# A nanobody against an Aspergillaceae lipocalin-like protein

The starting design is a nanobody modelled with its CDR loops and part of its framework against a lipocalin-like domain-containing protein from Aspergillaceae.

Target: MGSQHDIEQALLGSWSLLEFRSQLQDGGEMFPMGKGARGIINYNPNGRMSVQLQPAVIKKVKETVNDLLAYTGRYSVETKSDGSVMVKHHLELCSWPEEDGSYQSRKVELFENQLVLSSPAPLNVEGIAQRIVLRWQKIE

Starting nanobody: QVQLVESGGGLVQAEGSLRLSCLVSGDFRHFYLLGWYRQAPGKQREFVARIFVFGDIKYADSVRGRFTISKDNSKKTLYLQMGSLQPEDTAVYYCRLVTSGDYWGQGTQVTVSS

Structure prediction before any mutation:
Amino acid sequence: MGSQHDIEQALLGSWSLLEFRSQLQDGGEMFPMGKGARGIINYNPNGRMSVQLQPAVIKKVKETVNDLLAYTGRYSVETKSDGSVMVKHHLELCSWPEEDGSYQSRKVELFENQLVLSSPAPLNVEGIAQRIVLRWQKIE
Amino acid sequence: QVQLVESGGGLVQAEGSLRLSCLVSGDFRHFYLLGWYRQAPGKQREFVARIFVFGDIKYADSVRGRFTISKDNSKKTLYLQMGSLQPEDTAVYYCRLVTSGDYWGQGTQVTVSS
């Protein structure tokens, strides 16, 4: 891993969603928004981020506007003592207003043109533990 | 159509434990928010705990360390494990699912006696 500054620079820009999956401890996978989910996440030099996520269309849900999860806010990068890198999102405006002011923490892994954001610890799930993983491709 | 059915409430002595369940009919894997809320007599409904679509969990300060939210995808069930219960935890507990719609269960009563 490069320096925190290098990671902050590498995050800057726009990323399109390749995959949103739940990785189970037993090796299985689930797709919380379906395999065809779409999204864009942006990290800006002024310390702000935004994301839009749309689940895959599995059936006719169209008597309403398509489901969309969207939020914007601030972000910061932190390198932990074990060398792992986290990005924190402080949500300021969310399509779910109750989530305004919430914080999220994501483990960051960078691979050339891909960004992996994952839950930092196993989720508290009955039976089989799981980890949420979002993989993104750099736009341009 | 989505339905939420809570169960597991009842009368318990202070310092006791209860486990609430919420069975979800419909797509349990596609959600923005799954959570528990509660309403004590004469009070407004308040947040207890929720799981966000990315797996982030949030607890109200009043229950942090005592309550655990979890889910079982194969059983389409959301859980709330409640420990170290106090009389102040007495309330009707509601399950909530947010997807393209906002759905609530009818609630289950929890009564904590001293």

Numbering is sequential along each chain, not an antibody scheme. All structures, and every gain, loss or tie described here, are computed rather than measured.

The binder's Phe54, in CDR2, nestles among the target's Phe20, Leu53, Leu69, Tyr71, Arg106 and Leu134. In CDR1, Tyr32 lies against the target's Met33, Asp67, Leu69 and Trp96. The binder's Arg19, Arg50, Asp56 and Arg96 form salt bridges with the target's Glu126, Glu99, Arg106 and Glu98, respectively.

Each candidate mutates the reference, meaning the best binder so far, and is compared with it.

## CDR1 and the target's loops

Q: What does Tyr32His/Asp56Asn do?

A: It is predicted to destabilize the complex severely, and no reliable pose emerges. A smaller ring at 32 and loss of the charge that pairs with target Arg106 could both contribute.

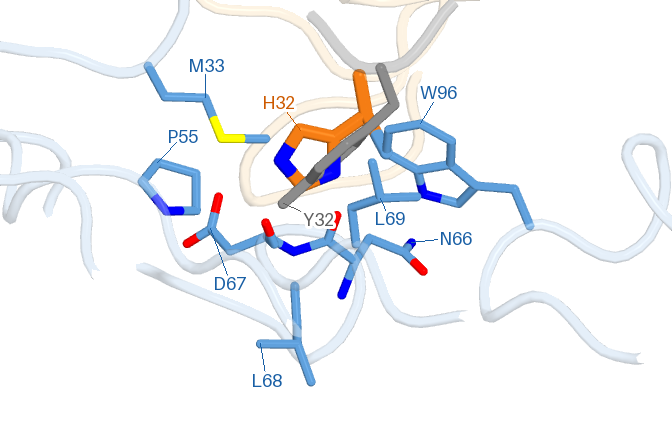
Tyr32His near target Met33, Leu69 and Trp96, with the old side chain gray, the new orange and the target blue. These views use one predicted model apiece and draw its polar contacts as dashes; the text goes by what most predictions agree on, which may be fewer bonds.

Q: How does Arg29Gly/Tyr32Phe fare?

A: Predicted stability is about unchanged, so the reference stays. Gly29 gives up arginine's contact with target Met30, while Phe32 keeps tyrosine's partners and adds target Pro55. The hydroxyl seems dispensable.

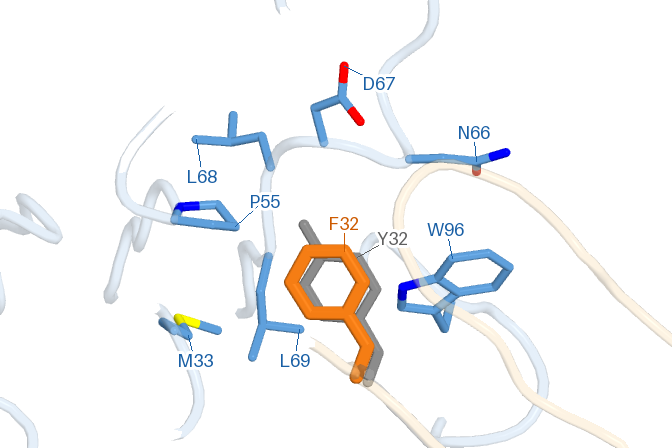
Tyr32Phe beside target Met33, Pro55, Leu69 and Trp96.

Q: And Tyr32Arg/Thr99Val, spanning CDR1 and CDR3?

A: This candidate is predicted to destabilize the complex. Of tyrosine's target partners, Arg32 keeps only Trp96, and Val99 merely grazes target Asp67. A charged chain probably covers this largely nonpolar patch less well than a ring.

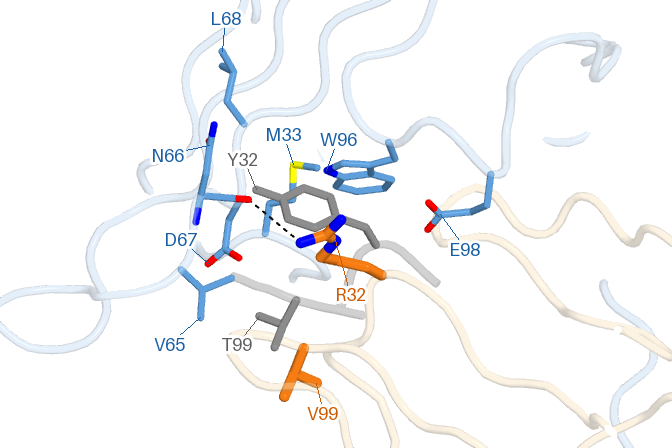
Tyr32Arg/Thr99Val near target Asp67 and Trp96.

## CDR2 and the target's strands

Q: What follows from Val53Met/Gly55Phe?

A: Destabilization is predicted, with no dependable pose. In the reference, Val53 rests on target Phe20 and Gly55 skims target Leu123 and Ile132. Larger residues on either side of the binder's Phe54 may crowd the loop.

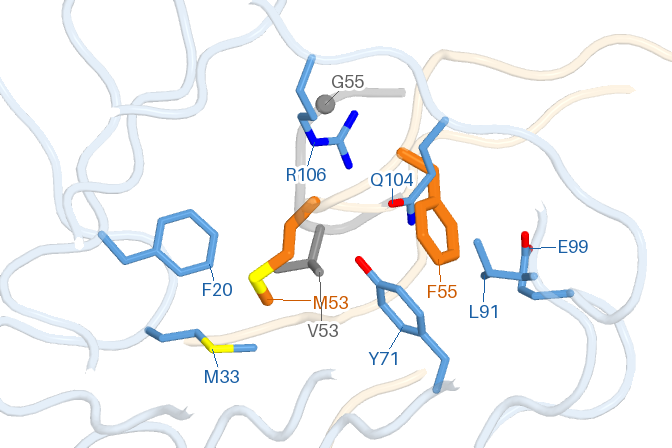
Val53Met/Gly55Phe laid onto the earlier pose, near target Phe20, Tyr71 and Arg106.

Q: What about Lys58Tyr/Ser100Gln, in CDR2 and CDR3?

A: The pair is predicted to destabilize the complex. Tyr58, like lysine, hardly reaches target Ser102, and Gln100 only brushes target Val57, Asn66 and Asp67. These light contacts do not explain the loss.

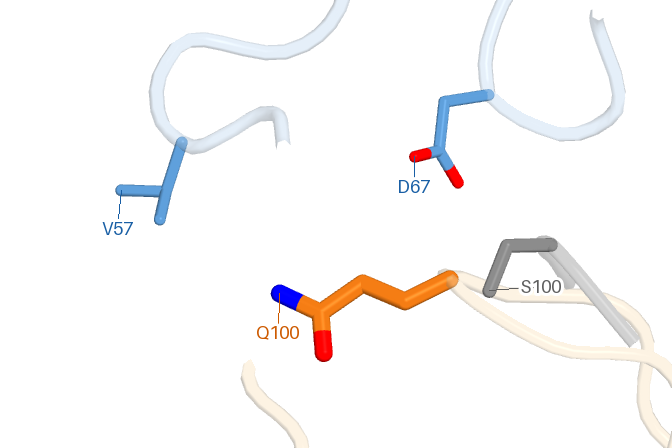
Ser100Gln beside target Val57 and Asp67.

Q: How does CDR2 respond to Gly55Ser/Asp56Gly?

A: The prediction is a destabilized complex, without a trustworthy pose. Gly56 cannot form aspartate's salt bridge with target Arg106, and shifting the glycine may also change how the loop turns.

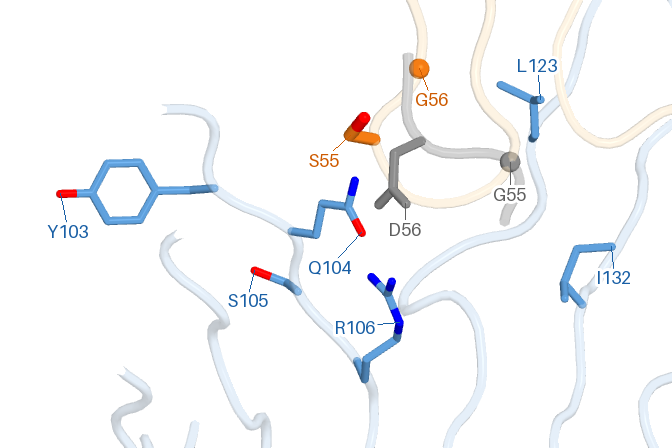
Gly55Ser/Asp56Gly near target Gln104, Arg106 and Ile132.

## Around the target's Trp96 and acidic helix

Q: What does Leu33Ala/Gly101Arg, in CDR1 and CDR3, bring?

A: It is predicted to stabilize the complex and becomes the reference. Leu33 only grazed target Glu99, whereas Ala33 packs against target Trp96, as Phe52 now does. The binder's Arg29 also reaches target Ile58, and Ser100 hydrogen-bonds to target Asp67.

The smaller residue may permit a closer fit. Arg101 makes no lasting contact, but its contribution cannot be separated.

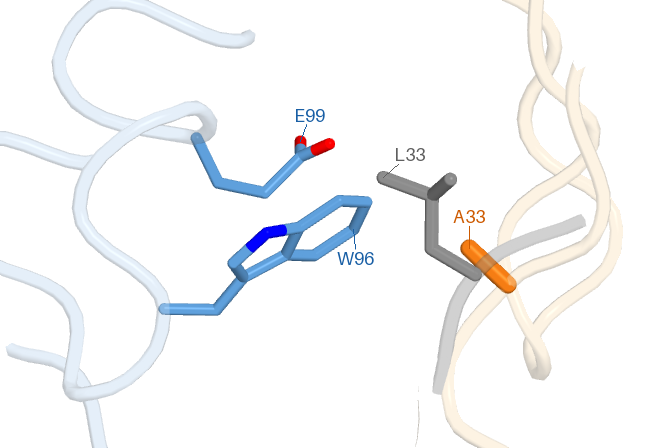
Leu33Ala beside target Trp96 and Glu99.

Q: What happens with Asp56Ser/Arg96Asn?

A: Strong destabilization is predicted, and the pose is uncertain. Neutral replacements cannot form the salt bridges to target Arg106 and Glu98, which is the likely cost.

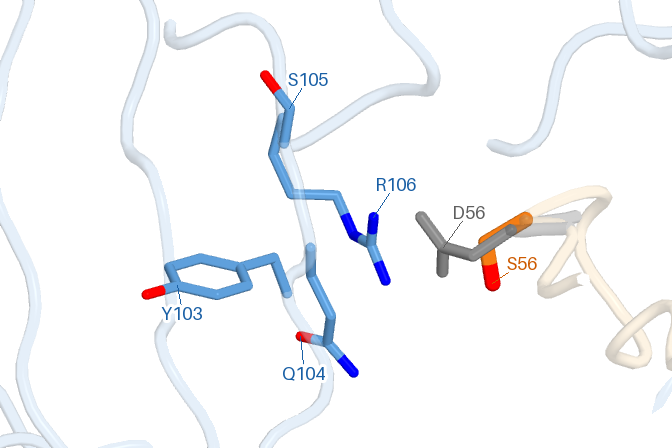
Asp56Ser laid onto the earlier pose, near target Gln104 and Arg106.

Q: Where does Arg50Tyr/Ser100Leu lead?

A: It is predicted to destabilize the complex greatly, and the binder sits differently. Arg50's salt bridge to target Glu99 disappears as Tyr50 meets target Gln130. Leu100 trades serine's hydrogen bond to target Asp67 for contacts with target Leu69, Trp96, Glu99 and Gln104. These new contacts apparently fail to replace the original arrangement.

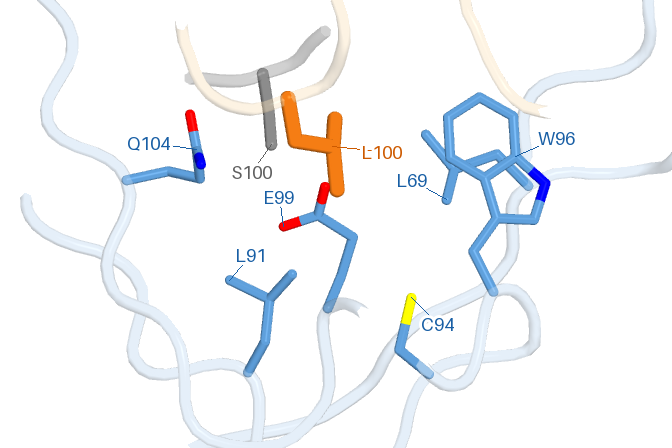
Ser100Leu, with the old binder laid onto the new pose, near target Leu69, Trp96 and Gln104.

Q: How does His30Trp/Phe52Asn, in CDR1 and CDR2, compare?

A: This candidate is predicted to stabilize the complex and takes over as the reference. His30 leaned on target Pro55; Trp30 also covers target Met33 and Asp67, donating a hydrogen bond to the latter. Asn52 surrenders phenylalanine's packing on target Leu69, Trp96 and Glu99, and the binder's Lys58 and Ser100 lose hydrogen bonds.

The broad indole plausibly outweighs these losses, though neither mutation is tested alone.

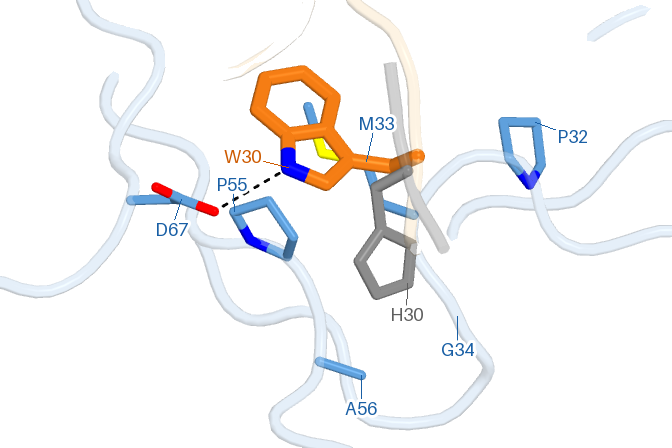
His30Trp beside target Met33, Pro55 and Asp67.

Q: What is the effect of Tyr32Arg/Asp56Thr?

A: The complex is predicted to be destabilized. Arg32 gains a salt bridge to target Glu98 and a hydrogen bond to target Asn66's backbone, but leaves target Leu69. Thr56 loses the bridge to target Arg106, and Trp30 loses its hydrogen bond. The new polar contacts seem not to cover the cost.

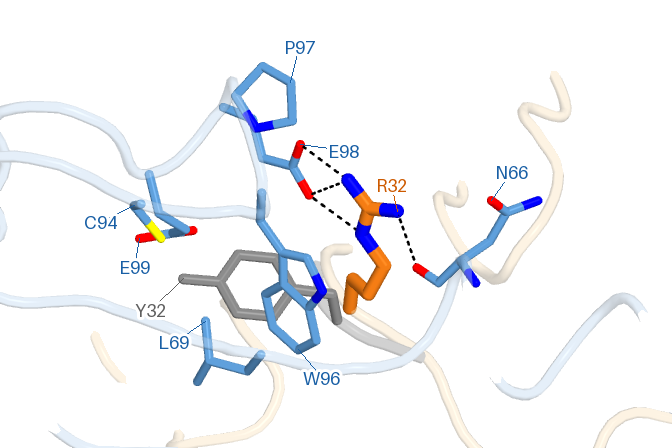
Tyr32Arg near target Asn66, Trp96 and Glu98.

Q: And Ala33Leu/Asn52Arg?

A: A large destabilization is predicted, with no credible pose. Ala33 sat against target Trp96, and Asn52 just reached target Glu99. Enlarging both may overfill this region, even though the acidic neighbor might seem to invite arginine.

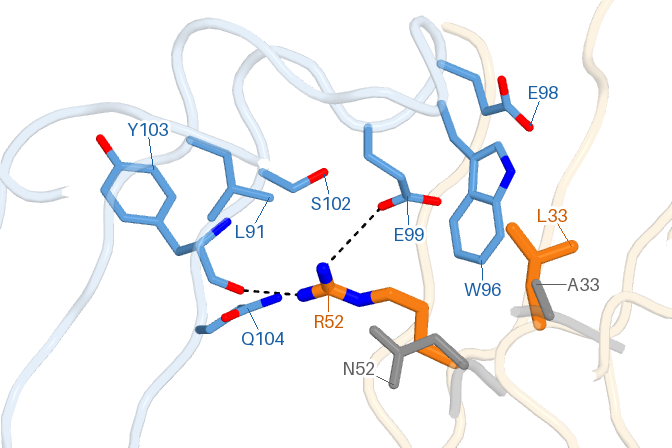
Ala33Leu/Asn52Arg near target Trp96, Glu98 and Glu99.

## The aromatic side chains and their neighbors

Q: What does Trp30Tyr/Tyr32Phe do to CDR1?

A: It is predicted to destabilize the complex. Tyr30 keeps target Pro55 and the hydrogen bond to target Asp67 but loses target Met33. Phe32 holds target Leu69 but not Trp96, and Arg29 leaves target Ile58. Since Phe32 appeared tolerable earlier, the smaller ring at 30 is the likelier cause.

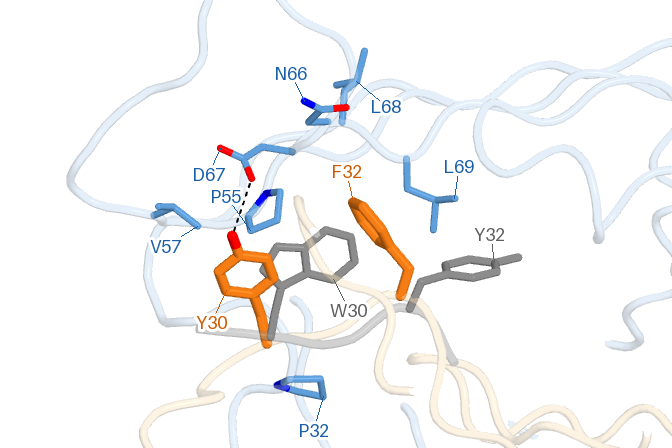
Trp30Tyr/Tyr32Phe near target Pro55, Asp67 and Leu69.

Q: How does Trp30Leu/Arg96Phe turn out?

A: Predictions have it destabilizing the complex sharply. Leu30 still covers target Met33 and Pro55 but cannot hydrogen-bond to Asp67. Phe96 rests on target Trp96, while target Glu98 loses both its salt bridge and its hydrogen bond from the binder's Tyr37. Nonpolar packing seems a poor substitute at these acidic sites.

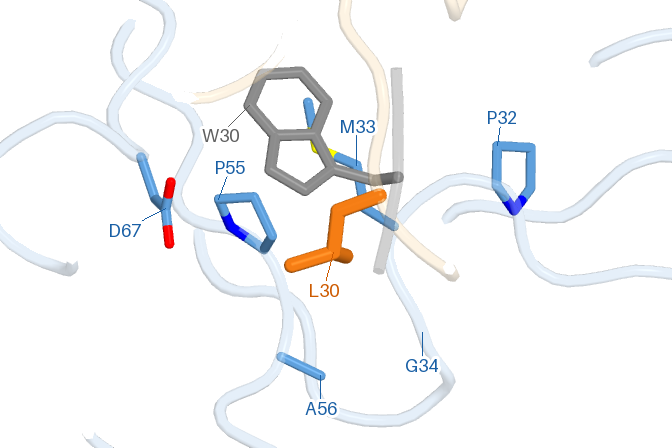
Trp30Leu beside target Met33, Pro55 and Asp67.

Q: What comes of Tyr32Phe/Lys58Arg?

A: Predicted stability holds about level, and the reference is kept. Phe32 again retains target Leu69 without Trp96, while Arg58 adds a hydrogen bond to target Glu98's backbone. The effects may be small or may offset each other.

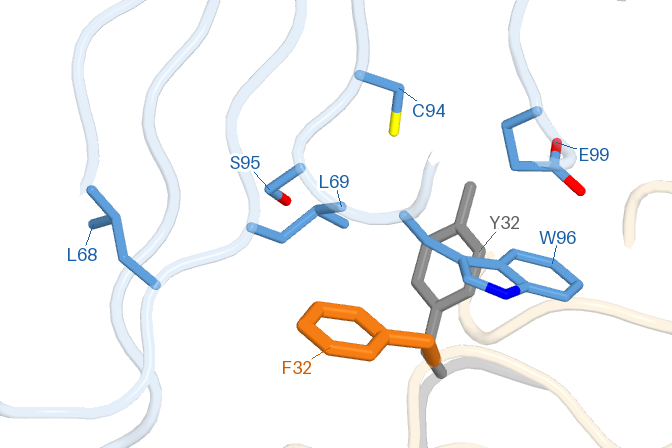
Tyr32Phe near target Leu69 and Trp96.

Q: What about Phe54Val/Ser100Asn?

A: The pair is predicted to destabilize the complex heavily, leaving no reliable pose. Ser100 scarcely met target Asp67, whereas Phe54 filled the pocket lined by target Phe20, Leu53, Tyr71 and Leu134. Valine is probably too short to fill it.

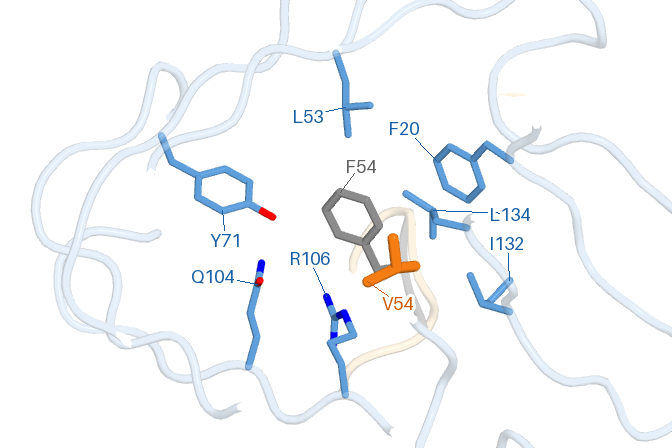
Phe54Val laid onto the earlier pose, among target Phe20, Leu53, Tyr71 and Leu134.

Q: How does CDR1 take Arg29Ser/Tyr32Phe?

A: No clear change in stability is predicted, so the reference stands. Ser29 loses the salt bridge to target Asp67 and only skims target Ile58, while Phe32 stays on target Leu69. That bridge appears to matter little.

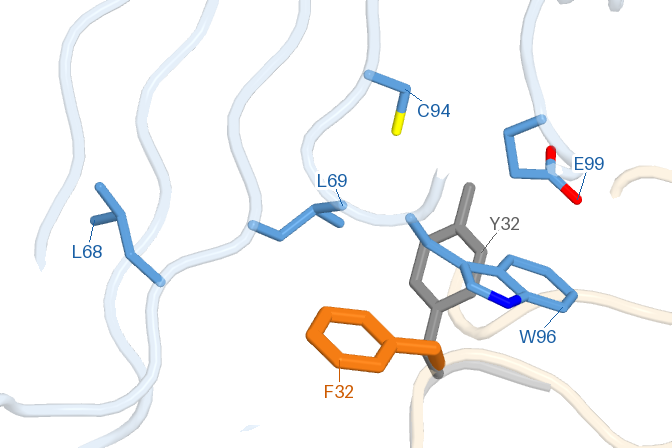
Tyr32Phe beside target Leu69 and Trp96.

Q: What results from Asn52Gln/Arg96Tyr?

A: It is predicted to destabilize the complex substantially, and no pose is convincing. Gln52 lengthens a side chain that hardly contacted target Glu99, and Tyr96 removes the charge facing target Glu98. The lost salt bridge would fit the other replacements of binder Arg96, though each has a partner mutation.

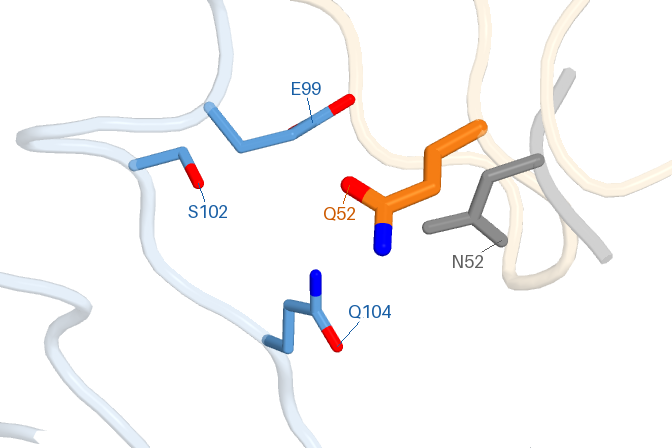
Asn52Gln near target Glu99, Ser102 and Gln104.

## The whole interface

The best design carries His30Trp/Leu33Ala/Phe52Asn/Gly101Arg. It is predicted to form a far more stable complex than the start, and its modelled interface is moderately confident.

Final nanobody: QVQLVESGGGLVQAEGSLRLSCLVSGDFRWFYALGWYRQAPGKQREFVARINVFGDIKYADSVRGRFTISKDNSKKTLYLQMGSLQPEDTAVYYCRLVTSRDYWGQGTQVTVSS

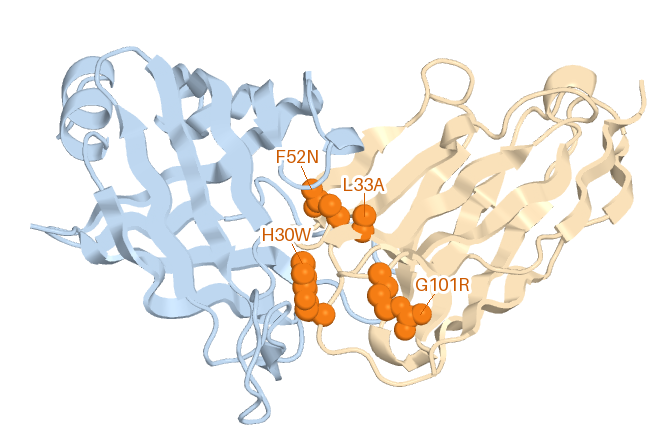
The final complex, with the target pale blue, the binder pale orange and side chains that differ from the start as orange spheres.

Because mutations come in pairs, the preferences of single positions remain inferences. The predictions favor a binder with Phe54 in the target's hydrophobic pocket and Trp30 spanning target Met33 and Pro55 while hydrogen-bonding to Asp67. They favor tyrosine or phenylalanine at 32 against target Leu69, and a small Ala33 beside target Trp96.

They also favor keeping the binder's Asp56, Arg50 and Arg96 opposite the target's Arg106, Glu99 and Glu98. Binder position 29 looks permissive, and framework contacts with target Glu126 persist but go untested. The changes to avoid are neutralizing those three charges, shrinking the rings at 30 or 54, placing arginine at 32, and adding bulk on either side of Phe54.